# An antibody Fv against a Dyella OmpR family regulator

The surface covered by this antibody Fv comprised a short helix, the loop and strand that follow it, and one face of a helix near the C-terminus. It belonged to a DNA-binding response regulator of the OmpR family from Dyella.

Target sequence: MLVVEDRAELRDSLRFLIERHGHEVLLAASAEEGLAVLRARPDVSLLLTDIGLPGLDGWGLARQARVLRGQLPVIYMSGHAGAEWQAQGVPDSAFLAKPFAMDDLLGWMKALLGAAR

Starting design: VH: EVQLVQSGAEVKKPGASVKVSCKASGYTFTDYEMHWVRQAPGQGLEWIGGIVPDSGRTKYRQKFQGRVTMTADTSTSTVYMELSSLRSEDTAVYYCARLDYDPYGLRGYNYLGVWGQGTLVTVSS VL: DVQVTQSPSSLSASVGDRVTITCRSSQSLQGILGKGYLSWYLHKPGKAPQLLIYEGSSRFSGVPDRFSGSGSGTDFTLTISSLQPEDFATYYCMQSYEPPYTFGQGTKVEIK

Predicted structure:
Amino acid sequence: MLVVEDRAELRDSLRFLIERHGHEVLLAASAEEGLAVLRARPDVSLLLTDIGLPGLDGWGLARQARVLRGQLPVIYMSGHAGAEWQAQGVPDSAFLAKPFAMDDLLGWMKALLGAAR
Amino acid sequence: EVQLVQSGAEVKKPGASVKVSCKASGYTFTDYEMHWVRQAPGQGLEWIGGIVPDSGRTKYRQKFQGRVTMTADTSTSTVYMELSSLRSEDTAVYYCARLDYDPYGLRGYNYLGVWGQGTLVTVSS
Amino acid sequence: DVQVTQSPSSLSASVGDRVTITCRSSQSLQGILGKGYLSWYLHKPGKAPQLLIYEGSSRFSGVPDRFSGSGSGTDFTLTISSLQPEDFATYYCMQSYEPPYTFGQGTKVEIK
């Protein structure tokens, strides 16, 4: 899976926890870097992205990722989403409000990776 | 209790404008989009558009683009829909409705769960 | 834009009858977890529309269990298992996959 998060401490923490649960994690610090990973790795099965990214934001990243990979599962992370997630989120995406429990992230990963098969 | 209360009936002449209000209560106003739906006499339900109350972001059905304006006042928890250049075909009951969704679900599983009582707008010469 | 078409446009039925209304969309409304981007509404003259079914098949709170939704992909069905006097109304499906959200043209259920 691909994790896009500009804060290094959170990015490293997510990698550690997700890898402990048996998933290969690719990292990006920006939307542009994330798109480059998606082009290079056709085996990326899920995008986890922060919304507040420098430059292109997480909303824009997910839209472009879906142009590249039309069924790619997406999970957004943000402090607030509510109606904006309904307005700007890609279809069938999930949302995690910060701070979120790791069990909530793992639950969504399981559901979305299972459904993509 | 979630409630949407609309302004009263309006009678307008062709070419005028109308502004219908929808006051929300019983929930966090900025957590849900507000949408507008109308029904003209003898016709089905017709979606007009919607607004994200916090950002003011709007989406309108193409046939209303340029004639409809939706605004929100977060201090009073009220959404407004203004329709300009009125024609007799705009005679309808106008409803506001909250776009409900499961915050613990997936994006796009939404529905119009709560409706205002409706506002009759009559356009006649 | 996603279009939805209801069938039939009207029907006559008696109390106790089983009634079936269909809604067909111009593209799949099937979500990744198997739920539908389609909802069903009941509308009586002089009253606001009322939500009956959301997510294709989920009954809204307070809706009697004689109402059920089913279907997947492009084809969705509202079933009333035993029609009651209060069920004579016009029924609408709505797609909410993407704006503009669109209603079917309606199905008027009349007393026979």

All structures and binding effects described here were predicted rather than measured. Binder residues are marked heavy or light and numbered sequentially along each chain; unmarked residues are the target's.

Initially, heavy Y101 lay against G82, W85 and Q86, heavy R107 followed the helix into the loop, and heavy L106 reached W108. Heavy S55 and R57 engaged E84, while light I32 and Y37 met D92. Each trial was compared with the parent sequence, the best design up to that point.

## Trial 1: light I32Q and Y97V

Think of light I32Q with Y97V as neutral for predicted binding. The glutamine still touched D92, but the backbone hydrogen bond to it and the contact with A115 disappeared. The valine lost tyrosine's contact with P91. A new hydrogen bond from heavy Y109 to D92 may have compensated. Neither change was kept.

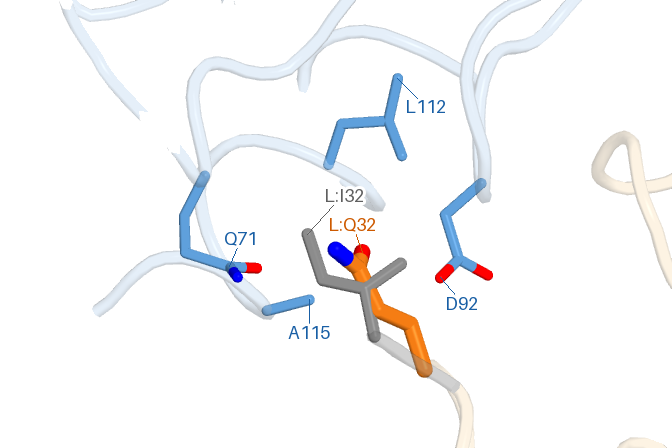
Light I32Q, with the old side chain gray, the new one orange, and target residues including D92 and A115 blue. Here and below, any dashes link polar atoms that lie close in one sampled model; the discussion ignores those that don't recur across predictions.

## Trial 2: heavy R57K and L106P

Were the binder to take on heavy R57K and L106P, the expected result would be a large loss of binding. The arginine had formed a salt bridge with E84, and the leucine had rested against D92, A94 and W108. The rejected variant could not be placed reliably on the target. Proline may have distorted CDR-H3, but neither change was tested alone.

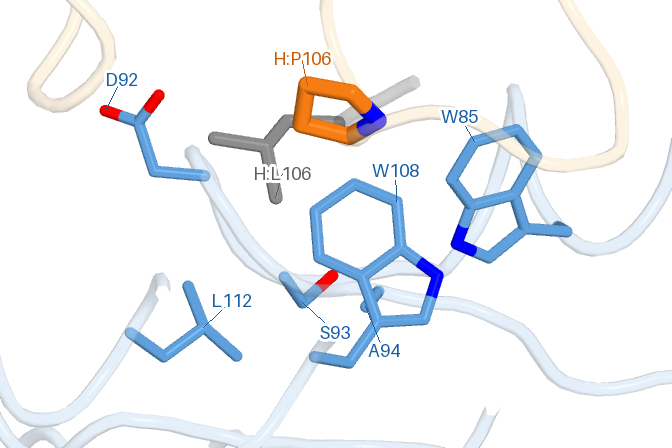
Heavy L106P with target residues including D92, A94 and W108.

## Trial 3: heavy Y101N and R107Q

The heavy Y101N and R107Q variant was predicted to be far less able to bind, and was discarded. Both original side chains had lain against W85 and Q86, with the arginine also hydrogen-bonding to the target backbone. No dependable arrangement of the complex emerged to show what their replacements did.

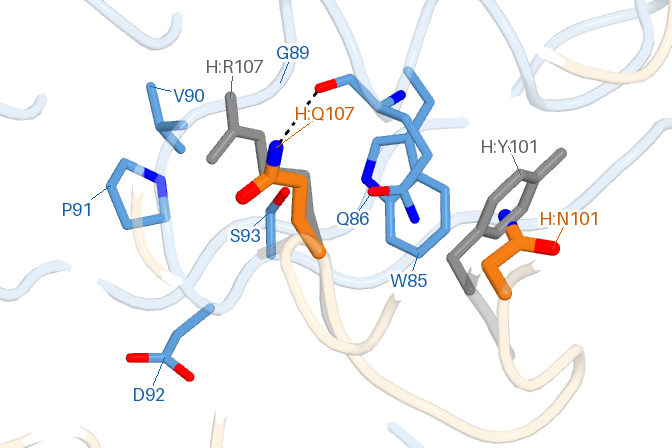
Heavy Y101N and R107Q with target residues including W85, Q86 and G89.

## Trial 4: heavy Y101N

Introducing heavy Y101N alone sharply decreased predicted affinity. Again the binder's placement was uncertain. Small, polar asparagine probably could not replace the broad ring that had covered G82, W85 and Q86, and the tyrosine stayed.

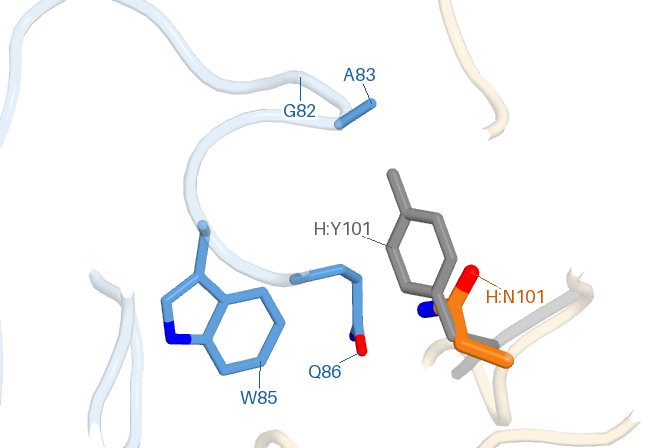
Heavy Y101N with target G82, A83, W85 and Q86.

## Trial 5: light Y101P

With light Y101P in place, modelled binding rose. Neither residue at this CDR-L3 position made a lasting target contact, so the effect was probably indirect, perhaps through loop shape. Heavy V52 gained contact with E84 and light L33 with W108, while heavy L106 left A94 and heavy R107 lost its backbone bond to D92. The variant became the parent sequence.

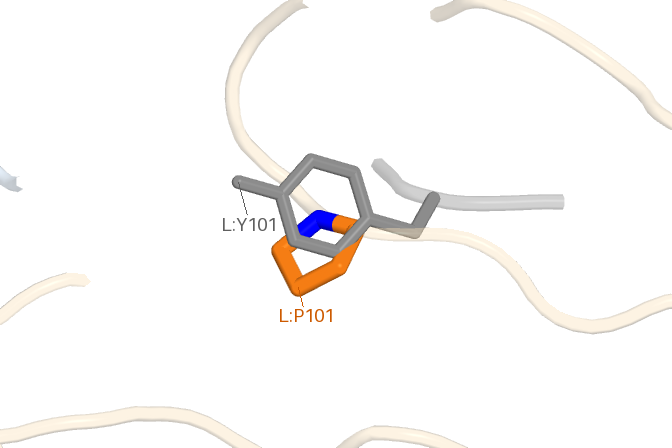
Light Y101P, with no target residue near enough to draw.

## Trial 6: heavy E33M

The computed verdict on heavy E33M was improved binding. This CDR-H1 glutamate had touched A87 and hydrogen-bonded to its backbone. Methionine spread across A83, Q86 and A87, while heavy V52 reached A83 and heavy L99 reached Q86. A flexible nonpolar chain probably suited the alanine methyl groups better than a charge did. The change was carried forward.

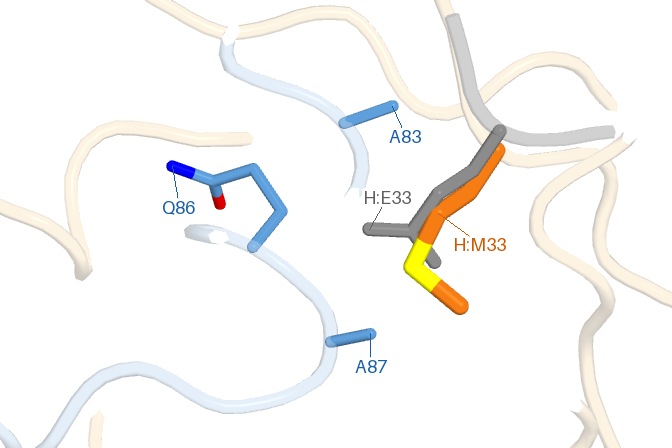
Heavy E33M with target A83, Q86 and A87.

## Trial 7: heavy Y104R

Heavy Y104R amounted to a neutral change in predicted binding. Tyrosine and arginine alike only grazed W108, suggesting that this CDR-H3 side chain contributed little to the interface. The parent sequence stood.

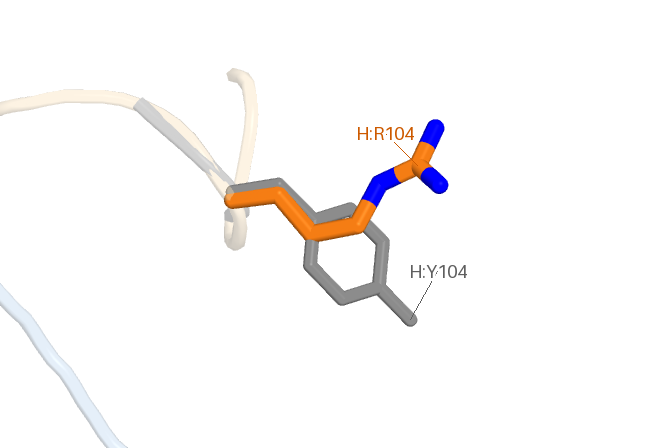
Heavy Y104R, with no target residue close enough to appear.

## Trial 8: heavy G105F

Were the binder to adopt heavy G105F, a loss of binding would be expected. Glycine had skimmed W85, S93, A94 and W108, and the much larger phenylalanine merely brushed the tryptophans. Heavy Y101 lost its hydrogen bond to the G82 backbone and light L33 left W108, so the ring may have displaced its neighbours. Glycine was retained.

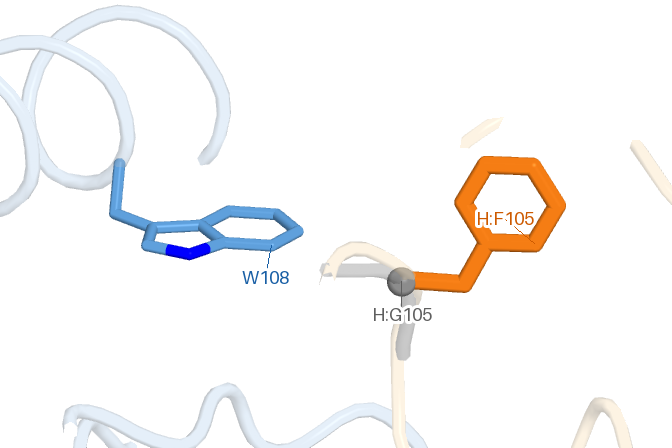
Heavy G105F with target W108.

## Trial 9: heavy R107M

The heavy R107M variant was predicted to bind about as well as the parent sequence. Methionine gave up arginine's hydrogen bonds to Q86 and G89 but lay along W85, Q86, V90, P91 and S93, its backbone bonding to D92 as well as S93. Broader packing may have offset the polar losses. The change was not adopted.

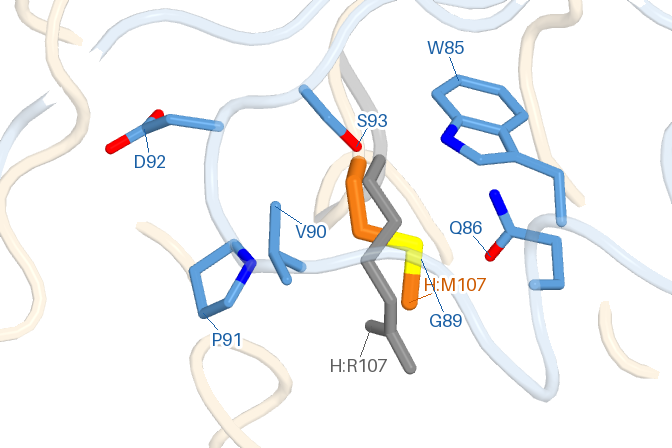
Heavy R107M with target residues including W85, V90 and P91.

## Trial 10: heavy L99F and Y101F

Introducing heavy L99F and Y101F decreased computed affinity. Both phenylalanines preserved the earlier packing around Q86, but the hydrogen bond to G82 vanished along with the tyrosine hydroxyl, and light L33 lost W108. The missing bond, extra bulk at heavy 99, or both could have been responsible. The pair was dropped.

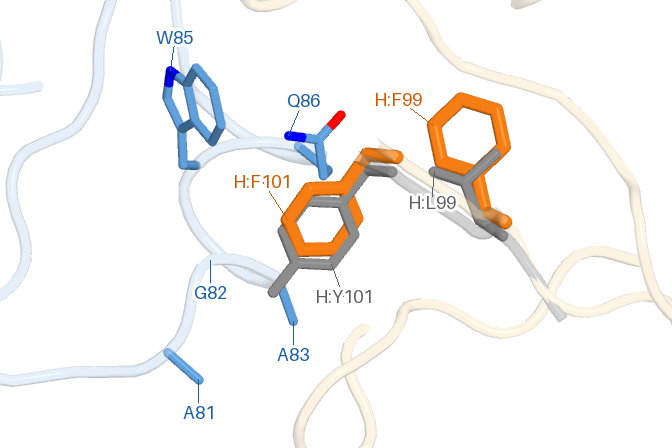
Heavy L99F and Y101F with target residues including G82, W85 and Q86.

## Trial 11: heavy D31M and L99N

With heavy D31M and L99N in place, predicted binding fell. Methionine settled against A81, which aspartate had hardly reached, while asparagine replaced leucine's packing on Q86 with a hydrogen bond. Heavy M33 also lost A83. Burying a polar amide may have cost more than the bond returned, though the changes were not separated. Neither was kept.

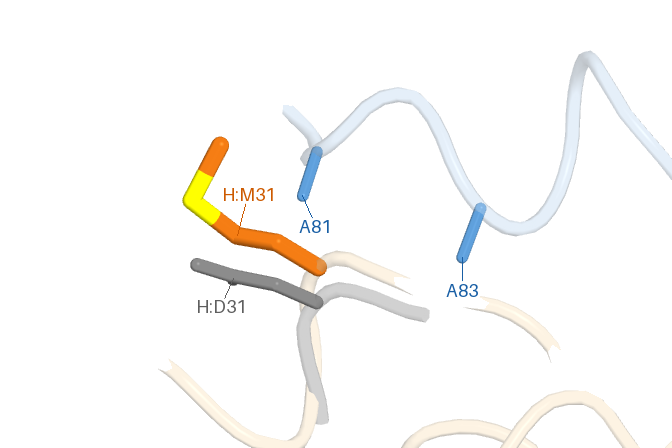
Heavy D31M with target A81 and A83.

## Trial 12: heavy Y104F

The modelled verdict on heavy Y104F was essentially unchanged binding. With or without its hydroxyl, the ring made only glancing contact with W108, consistent with a peripheral position. Tyrosine remained.

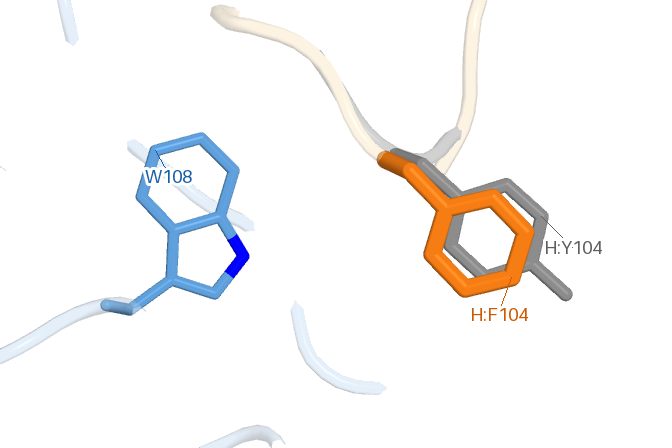
Heavy Y104F with target W108.

## Trial 13: light Y97N and P99L

Think of light Y97N with P99L as a predicted upgrade to binding. Asparagine largely withdrew from P91, whereas leucine reached A87, where proline had made no regular contact. Heavy R107 added a hydrogen bond to the W85 backbone and packing against Q86. Nonpolar cover for A87 offered a plausible explanation, but the credit belonged to the pair, which entered the parent sequence together.

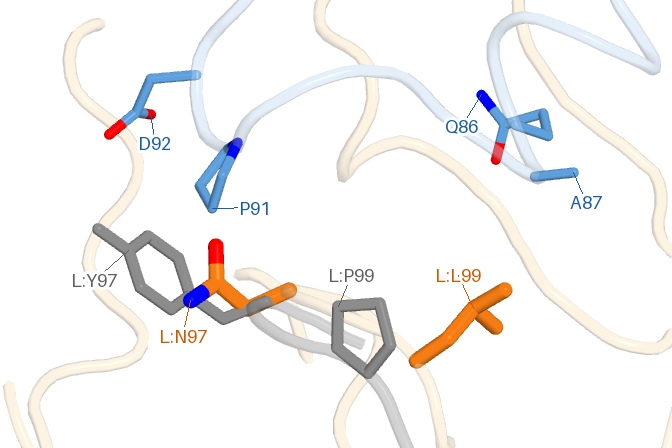
Light Y97N and P99L with target Q86, A87, P91 and D92.

## Trial 14: heavy M33A and light L33V

Were the binder to take on heavy M33A and light L33V, predicted binding would drop steeply. Alanine lost methionine's contacts with Q86 and A87 and scarcely reached A83. Valine lost leucine's contact with A111 and only brushed W108. Shortening these side chains apparently loosened the fit on both helices, although the share of each was unresolved. Both changes were rejected.

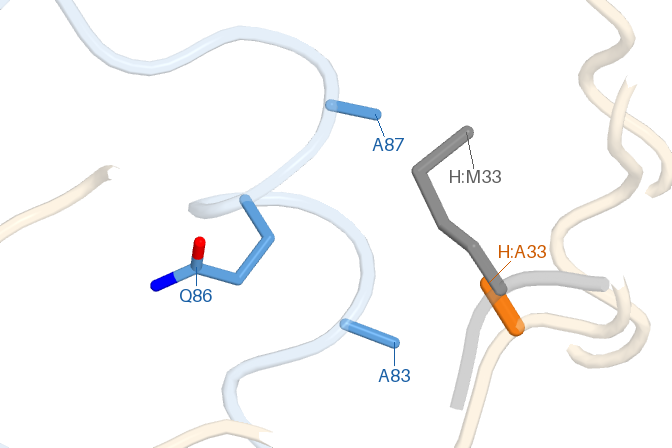
Heavy M33A with target A83, Q86 and A87.

## Trial 15: light N97V

The light N97V variant was computed to be about equally able to bind. Valine restored the P91 packing that asparagine lacked, while heavy R107 lost its hydrogen bond to W85. These effects may have cancelled, or both been small. Asparagine stayed.

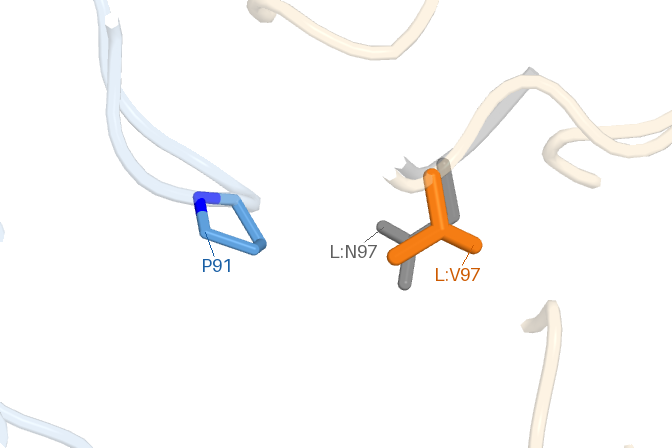
Light N97V with target P91.

## Trial 16: heavy L106M

Introducing heavy L106M left predicted affinity about the same. Methionine kept leucine's contact with W108 and added D92, S93 and L112. The contacts did not explain why this wider reach brought no gain. The parent sequence kept leucine.

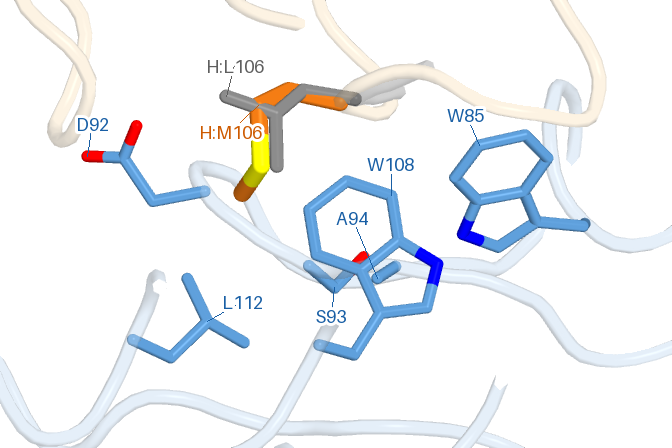
Heavy L106M with target residues including D92, S93, W108 and L112.

## Trial 17: heavy R107Q

With heavy R107Q in place, computed binding fell. Like arginine, glutamine hydrogen-bonded to the backbone of W85, Q86 and G89. It gained V90 and P91 but no longer packed against Q86, leaving no clear explanation in the contacts. Since methionine had been tolerated in an earlier parent sequence, a longer nonpolar stretch may have mattered more than hydrogen bonding. Arginine was retained.

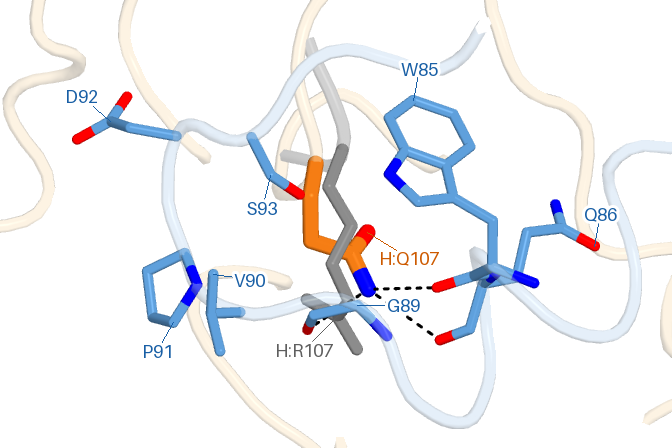
Heavy R107Q with target residues including W85, Q86 and G89.

## The final design and what the target wants

The best design combined heavy E33M with light Y97N, P99L and Y101P, and was predicted to bind far better than the starting Fv.

Final sequence: VH: EVQLVQSGAEVKKPGASVKVSCKASGYTFTDYMMHWVRQAPGQGLEWIGGIVPDSGRTKYRQKFQGRVTMTADTSTSTVYMELSSLRSEDTAVYYCARLDYDPYGLRGYNYLGVWGQGTLVTVSS VL: DVQVTQSPSSLSASVGDRVTITCRSSQSLQGILGKGYLSWYLHKPGKAPQLLIYEGSSRFSGVPDRFSGSGSGTDFTLTISSLQPEDFATYYCMQSNELPPTFGQGTKVEIK

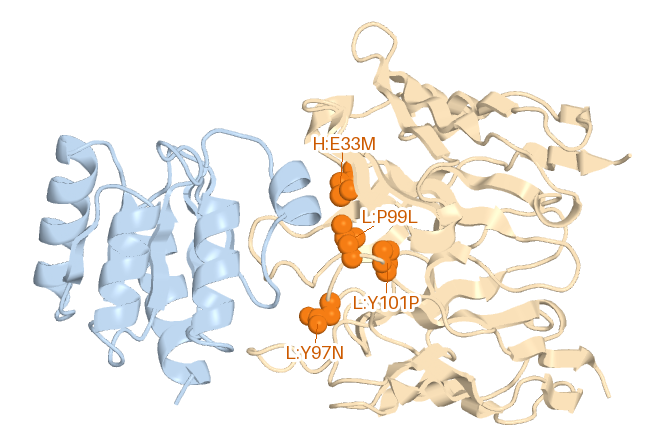
The final complex, with the target pale blue, the binder pale orange and the changed side chains as orange spheres.

The predictions favored close, largely nonpolar cover of the helix from G82 to Q88. That meant tyrosine at heavy 101 over G82, W85 and Q86, methionine at heavy 33 across A83 and A87, and a long side chain, arginine or methionine, at heavy 107. Proline at light 101 appeared to help indirectly. Leucines at heavy 99, light 99 and light 33, facing Q86, A87 and W108 respectively, had support only from paired changes. Polar partners for E84 and D92 remained in the final design but were never tested singly.

Heavy 104 and light 97 tolerated varied side chains, and heavy 106 accepted leucine or methionine. The predictions disfavored asparagine at heavy 101, glutamine at heavy 107 and a bulky ring at heavy 105. They also argued strongly against pairing heavy R57K with L106P, or shortening heavy 33 and light 33 together.